# Substitutions in a minibinder against a pyridoxamine 5'-phosphate oxidase domain protein

The target is a bacterial pyridoxamine 5'-phosphate oxidase N-terminal domain-containing protein.

Target sequence: MLHKMKAFLKEKDMCVLATCLGGKPHCSLMAYVTDDAGEVVYMTTLKDTQKYMNLKENPQVSLLIDNRERMDISRDRTCALTVSGSYFPPMDPQEKKSILSKISQKHSHLAQLVNDPRAEVLCIRIESFLLLEGALDAHFERVS

Starting minibinder: SQLEELKEELEERLEELKKLNPSDPENRVIHEGAIERIEELIKEAKNADPGDDPKYIEKLAKMIQAADMALWQIRAEMALDDNQ

Predicted structure:
Amino acid sequence: MLHKMKAFLKEKDMCVLATCLGGKPHCSLMAYVTDDAGEVVYMTTLKDTQKYMNLKENPQVSLLIDNRERMDISRDRTCALTVSGSYFPPMDPQEKKSILSKISQKHSHLAQLVNDPRAEVLCIRIESFLLLEGALDAHFERVS
Amino acid sequence: SQLEELKEELEERLEELKKLNPSDPENRVIHEGAIERIEELIKEAKNADPGDDPKYIEKLAKMIQAADMALWQIRAEMALDDNQ
């Protein structure tokens, strides 16, 4: 099951990022990439955004990925993946540059964003997956 | 032709992007970058040799997807700004 959840995550390109500070939730639509193992999710945003400010104080996040855009499948075959995880910054400037390059290679519309001097990298360590398949099938896997 | 059809689809997305005027700093950077990348690819595709059609069909299809993602991200954030 875990391999299937990681495969679904690696095949998709956009998620909803949920952050929370002081009991106030915030959702953003984010382009992402992963590491090769499917254990870390990478995103980029500008440092003066609500999502970045929330993460600095509360690193706990939730990600939602689904395939509702697939018009060739029935509603009962749609999947939704919830990822629970924690934000951490990249280790050094070289890792930051490598991650930003990976983001721009997959998401060409973000080419100027990744080069902006205000750009920050969001690294998210995956802690658990919840996969919903149709209305009735739910699968939970803890990574760590 | 398939190539011409994809060029027209991408030009449509470019026109939709050009109608937007996001005020949020992150959305302005995404908006400007998307327009620049789309304009570059359209220019390249106009100058392509006929033997390169399969390569440009793939590039155009991927850029249409990227343009749709940019439109979605920018419009969602603009709707929130309008209600602030």
């Amino acid at each position: 099951m875990l391999h299937k959840m990681k495969a679904f995550l690696k095949e998709k390109d956009m998620c909803v990022l949920a952050t929370c500070l002081g009991g106030k939730p915030h959702c953003s639509l984010m382009a992402y990439v992963t590491d090769d193992a499917g254990e870390v999710v990478y995103m980029t945003t500008l440092k003066d955004t609500q999502k970045y400010m929330n993460l600095k104080e509360n690193p706990q996040v939730s990600l939602l990925i689904d395939n509702r855009e697939r018009m060739d499948i029935s509603r009962d075959r749609t999947c939704a993946l919830t990822v629970s995880g924690s934000y951490f910054p990249p280790m050094d400037p070289q890792e930051k540059k490598s991650i930003l390059s990976k983001i721009s290679q997959k998401h060409s519309h973000l080419a100027q964003l990744v080069n902006d001097p205000r750009a920050e990298v969001l690294c998210i360590r995956i802690e658990s997956f919840l996969l919903l398949e149709g209305a009735l099938d739910a699968h939970f896997e803890r990574v760590s | 032709s398939q190539l011409e059809e994809l060029k027209e689809e991408l030009e449509e997305r470019l026109e939709e992007l050009k109608k937007l005027n996001p005020s949020d700093p992150e959305n302005r950077v995404i908006h400007e970058g998307a327009i620049e990348r789309i304009e570059e690819l359209i220019k390249e595709a106009k100058n392509a040799d006929p033997g390169d059609d399969p390569k440009y069909i793939e590039k155009l299809a991927k850029m249409i997807q990227a343009a749709d993602m940019a439109l979605w991200q920018i419009r969602a954030e603009m709707a929130l700004d309008d209600n602030q």

Every structure and effect described here is predicted, and none is measured.

## I30->V

With I30->V, predicted binding is essentially unchanged, so the starting design remains the baseline. I30, on binder helix 2, lies against target L110 and L113, while the shorter valine reaches only L113. Elsewhere, binder E36 and Q73 lose hydrogen bonds and R37 gains one. A slightly smaller hydrophobic side chain seems to be tolerated here.

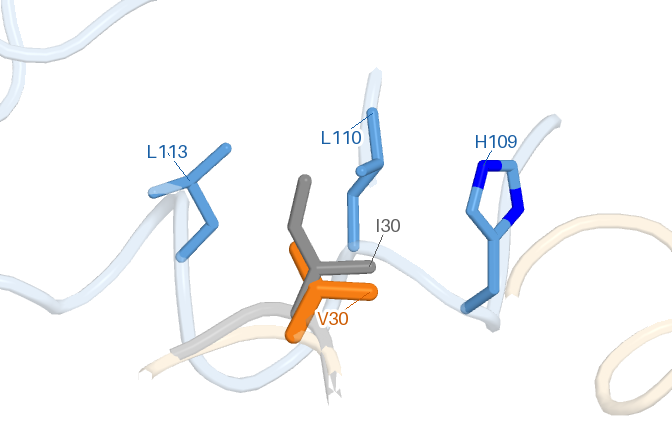
I30->V near target H109, L110 and L113, with the old side chain gray, the new one orange and target residues blue. Only one of the repeated predictions is pictured each time, with dashes for its possible hydrogen bonds; the description keeps to bonds found in a majority of the models.

## I30->L, E32->A and E36->F

This mutant scores far below the baseline, and no reliable bound structure emerges. The substitutions reshape the side chain against target L110 and L113, shorten one that grazes target Q112, and replace a hydrogen-bond partner of Q112 with a nonpolar ring. Any of these could be responsible.

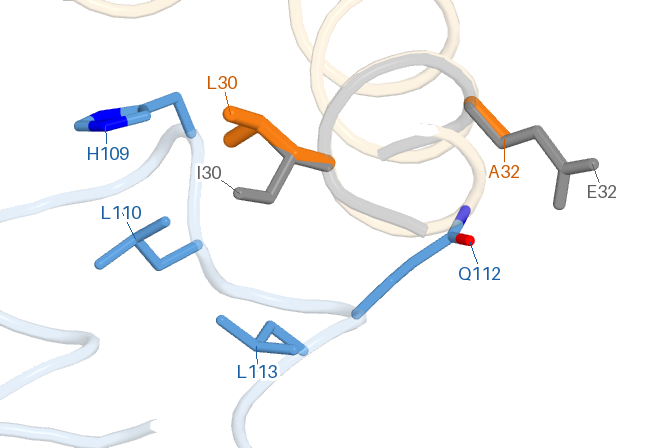
I30->L and E32->A, overlaid on the earlier design's pose, near target H109, L110, Q112 and L113.

## V29->L

Predicted affinity rises sharply with V29->L, which becomes the baseline. Valine at this helix 2 position touches target Q112 and L113. Leucine keeps both and extends to target L46 and D116. The longer side chain probably fills space that valine leaves open, burying more nonpolar surface between the target leucines.

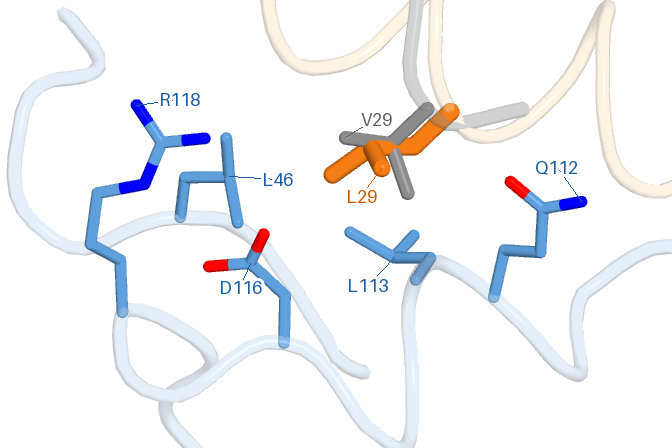
V29->L with target L46, Q112, L113, D116 and R118.

## Q73->M

Q73->M makes the modelled interaction weaker and is not kept. Glutamine, on binder helix 3, rests against target M14 and L29, whereas methionine retains only M14. Methionine also lacks the amide that, in the starting design, hydrogen-bonds to target H109 and the target L29 backbone. The site appears to suit a polar tip.

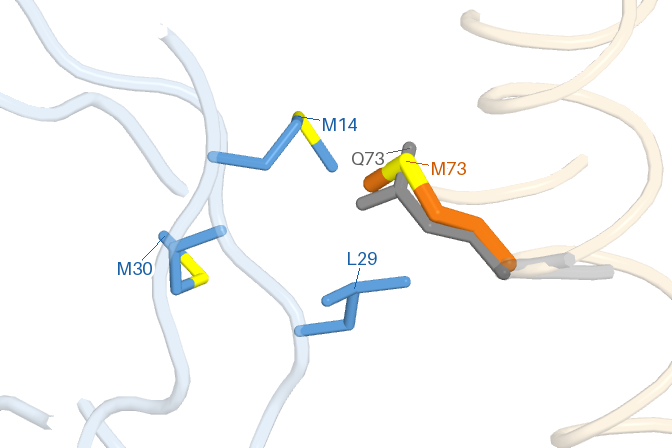
Q73->M with target M14, L29 and M30.

## P25->R and Q65->K

Computed binding stays about level with this pair, and the baseline stands. Binder P25 only brushes target L46 and R118, while arginine lies against L46 and forms a salt bridge with target D116. On helix 3, Q65 has no stable contact in this baseline, and lysine pairs with target D13. Salt bridges may bring little net gain because charged groups give up favorable contacts with water to form them.

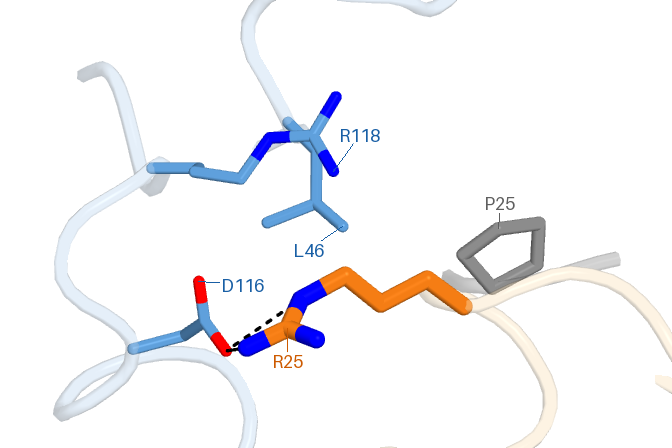
P25->R with target L46, D116 and R118.

## E26->W, L29->H and G33->Q

Predicted binding is greatly reduced, and the mutant cannot be placed on the target with confidence. Binder E26 normally hydrogen-bonds to target T45 and the L46 backbone and forms a salt bridge with K51, an arrangement tryptophan cannot reproduce. Histidine puts a polar ring in binder L29's largely hydrophobic site, and glutamine adds bulk where G33 passes target H109 and Q112. Their separate costs are unknown.

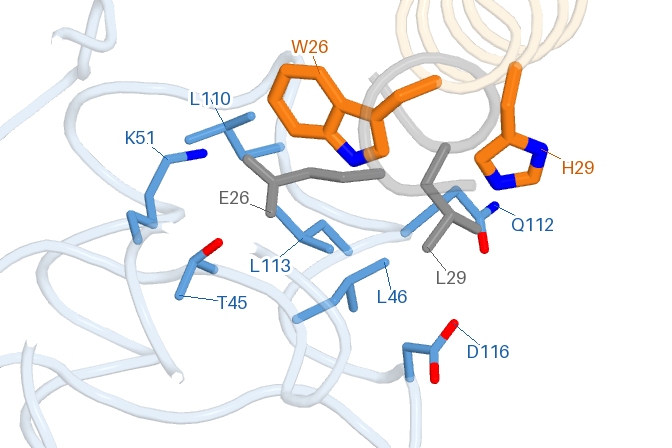
E26->W and L29->H with target T45, L46, K51, L110, Q112, L113 and D116.

## I30->F and A66->Y

Here computed binding goes down steeply, again without a dependable bound model. In the baseline, binder I30 meets target L110 and L113, and A66 on helix 3 meets target H109. One or both aromatic rings may be too large for these spaces.

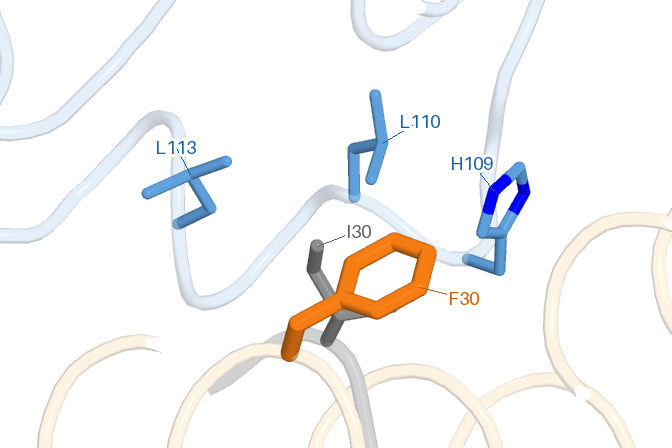
I30->F, overlaid on the earlier design's pose, near target H109, L110 and L113.

## R37->Q and A66->D

The modelled interaction gets stronger with these substitutions, and both enter the baseline. Aspartate keeps alanine's contact with target H109 and adds hydrogen bonds to the side chain and backbone of target S108. Glutamine touches S108, as arginine did, and also target A111. Binder A34 now meets H109, and binder K62 hydrogen-bonds to the target K106 backbone. Short polar groups plausibly suit this loop, though neither substitution is tested alone.

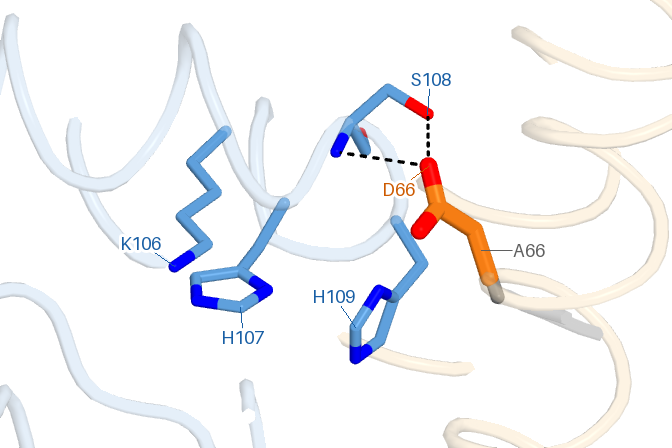
A66->D with target K106, H107, S108 and H109.

## H31->Q, Q65->K and A76->H

This mutant scores above the baseline and replaces it. Binder position 31 has no lasting target contact before or after. K65 lies against target D13 and forms a salt bridge with it. H76, on helix 3, reaches target L29, which alanine does not, and binder Q73 gains contact there too. The histidine is a plausible contributor, especially as Q65->K brought no gain alongside P25->R, but the credit cannot be divided.

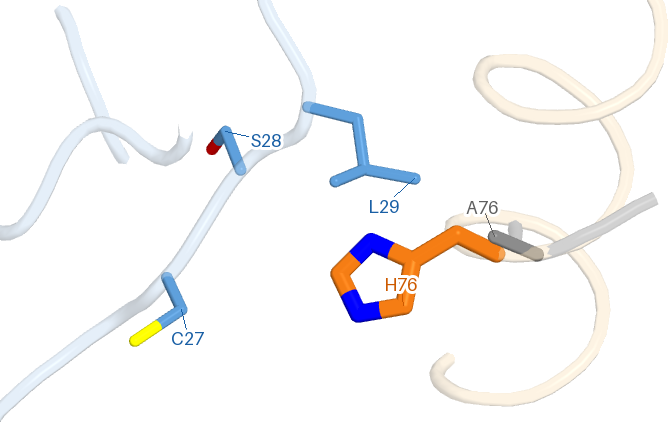
A76->H with target C27, S28 and L29.

## Q37->N

Predicted affinity falls with Q37->N, so glutamine stays. Asparagine keeps the contact with target S108 and even adds hydrogen bonds to its side chain and backbone, but binder A34 loses contact with target H109. The shorter amide may make those bonds at the expense of nearby packing. Extra hydrogen bonds do not guarantee a better design.

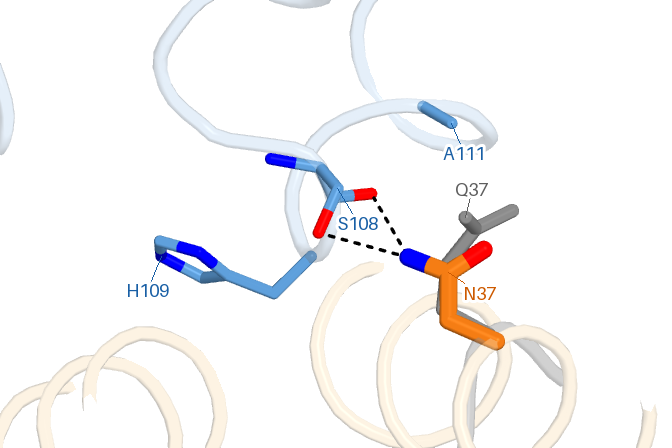
Q37->N with target S108, H109 and A111.

## L41->V and W72->A

Predicted binding is about the same for this pair, which is not carried forward. Neither leucine nor valine at binder position 41 holds a contact with the target. W72 lies against target L29, which alanine hardly reaches. The large ring thus appears dispensable, perhaps because binder Q73 and H76 also cover that leucine.

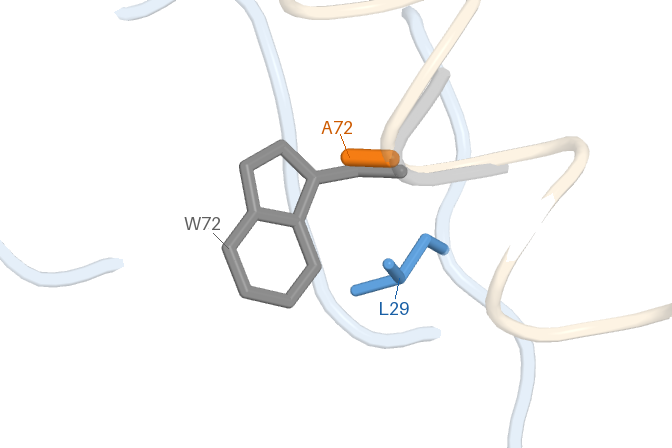
W72->A with target L29.

## P25->R

On its own, P25->R scores level with the baseline, and proline is retained. Arginine again meets target L46 and forms a salt bridge with D116. However, it also lies against the like-charged target R118, and binder L29 loses contact with L46. These gains and losses may cancel.

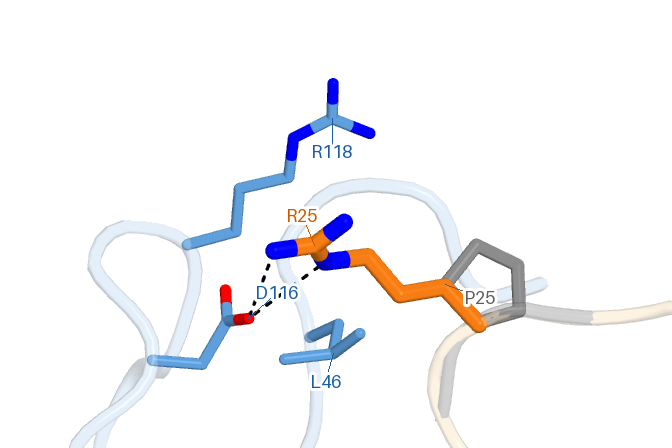
P25->R with target L46, D116 and R118.

## P25->Y, M69->A and Q73->F

The modelled interaction gets much weaker in this mutant. Tyrosine contacts target L46, D116 and R118 and hydrogen-bonds to D116, although binder E26 loses its bond to the L46 backbone. On helix 3, M69 spans target D13, M14, A31 and H109, while alanine keeps only M14. Phenylalanine makes only glancing contacts and gives up Q73's hydrogen bonds to H109 and the target L29 backbone. The helix 3 losses are a likely explanation, consistent with Q73->M.

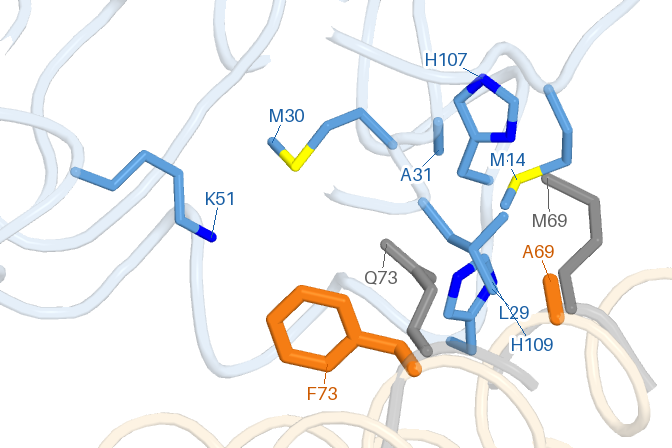
M69->A and Q73->F with target M14, L29, M30, A31, K51, H107 and H109.

## A34->E and M69->F

With these substitutions, predicted affinity falls a long way. Glutamate still touches target H109, but puts a charge where a methyl group sat. Phenylalanine reaches target L29 and M30 and loses D13, while binder Q73 loses its contact with target M14 and its hydrogen bond to H109. The rigid ring may disturb neighbors that flexible methionine accommodates, though glutamate could also be costly.

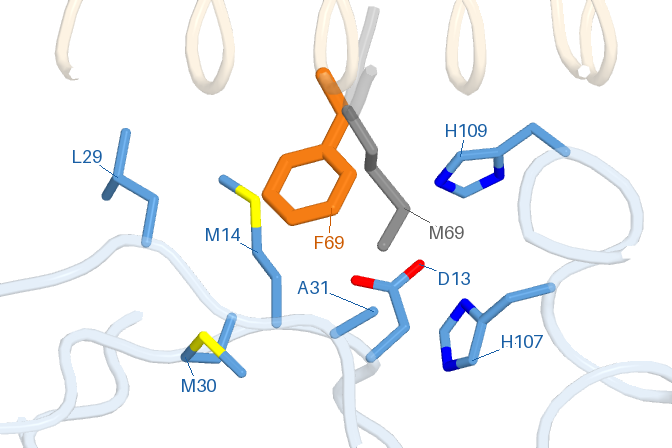
M69->F with target D13, M14, L29, M30, A31, H107 and H109.

## G33->N and A34->F

The mutant scores far below the baseline and has no trustworthy bound arrangement. Binder G33 skims target S108, H109 and Q112, and A34 sits against H109. Helix 2 probably runs too close to the target loop to accept both larger side chains.

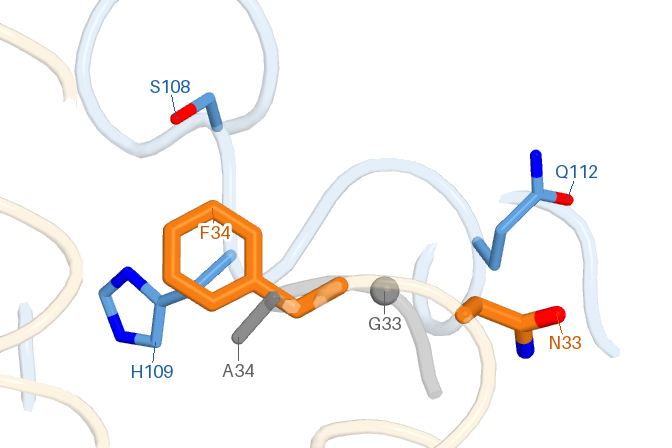
G33->N and A34->F with target S108, H109 and Q112.

## N27->S and E77->Q

Computed binding goes up with N27->S and E77->Q, and both join the baseline. Position 27 on binder helix 2 and position 77 on helix 3 make no persistent target contact before or after, so contacts do not explain the gain. An indirect effect on the binder's shape or charge is possible.

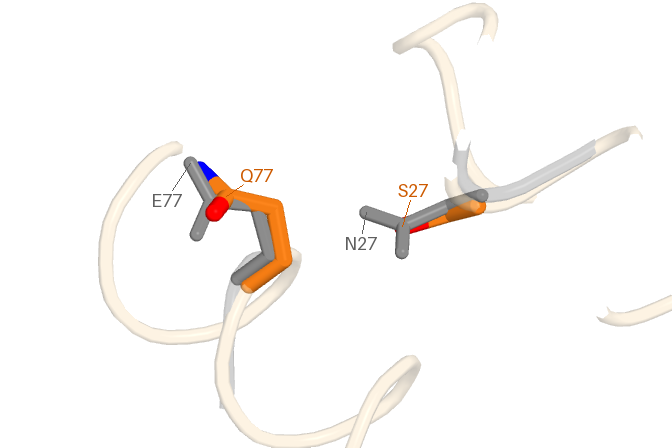
N27->S and E77->Q, with no target residue close enough to be drawn.

## P25->D, A34->R and E36->D

Predicted binding is much reduced in this mutant. D25 forms a salt bridge with target R118 but sits near the like-charged target D48. R34 adds a hydrogen bond to target H109, and D36 preserves the one to target Q112. Meanwhile, binder L29 loses target L46, and binder I30 loses L110 and L113. The new polar contacts seem a poor exchange for that hydrophobic packing.

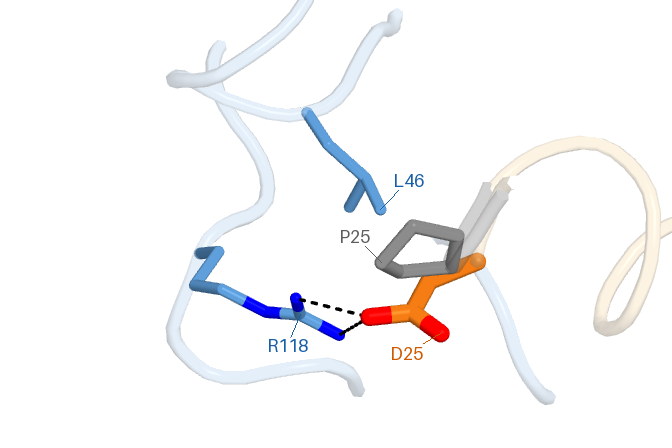
P25->D with target L46 and R118.

## P25->Y, E32->K and M69->L

The modelled interaction weakens, and the baseline stands. Tyrosine hydrogen-bonds to target D116 and R118, while lysine touches target Q112 without the backbone hydrogen bond seen for E32. Leucine keeps target M14 and H109 but loses methionine's reach to D13, A31 and H107, and binder Q73 loses M14. Poorer packing around position 69 may be the cause, although it never changes alone.

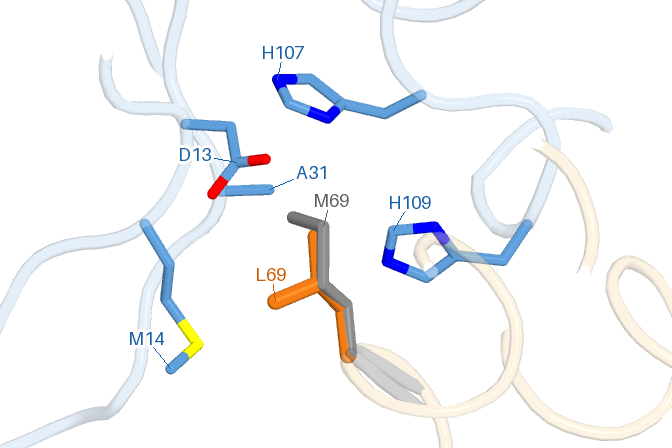
M69->L with target D13, M14, A31, H107 and H109.

## The resulting design

The best design carries N27->S, V29->L, H31->Q, R37->Q, Q65->K, A66->D, A76->H and E77->Q. It scores far above the starting design, and its interface is predicted with confidence.

Final minibinder: SQLEELKEELEERLEELKKLNPSDPESRLIQEGAIEQIEELIKEAKNADPGDDPKYIEKLAKMIKDADMALWQIRHQMALDDNQ

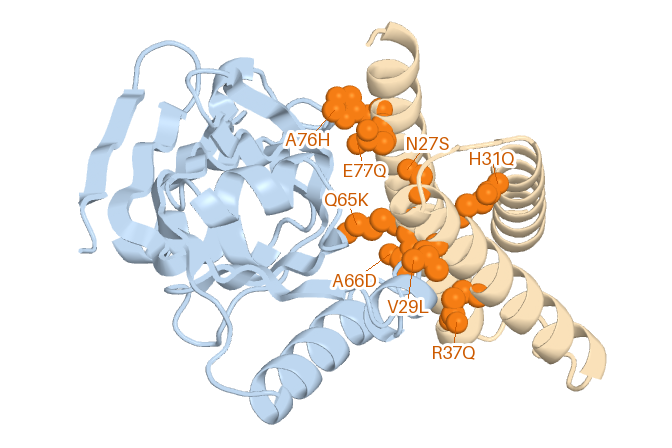
The whole final complex, with the target pale blue, the binder pale orange and side chains that differ from the start as orange spheres.

## What this target wants from a binder

On binder helix 2, the predictions favor aliphatic packing against target L46, L110 and L113. Leucine at 29 gives the clearest isolated gain, and isoleucine or valine serves at 30. E26 provides a polar anchor to target T45 and K51, though it is only ever replaced alongside other residues.

Around target S108 and H109, the predictions favor small residues at binder positions 33 and 34, glutamine over asparagine at 37, and a design with hydrogen-bonding aspartate at 66. On helix 3, they favor flexible M69 against target M14 and H109, and Q73 with its amide toward H109 and the target L29 backbone. K65 and H76 extend the interface to target D13 and L29, while W72 seems optional.

The predictions argue against crowding positions 30, 33, 34 and 66, or replacing M69, although that evidence comes from combined substitutions. They also disfavor a nonpolar side chain at 73 and show no benefit from new charges at 25. Added salt bridges and hydrogen bonds bring no predicted gain here when existing packing is lost in exchange.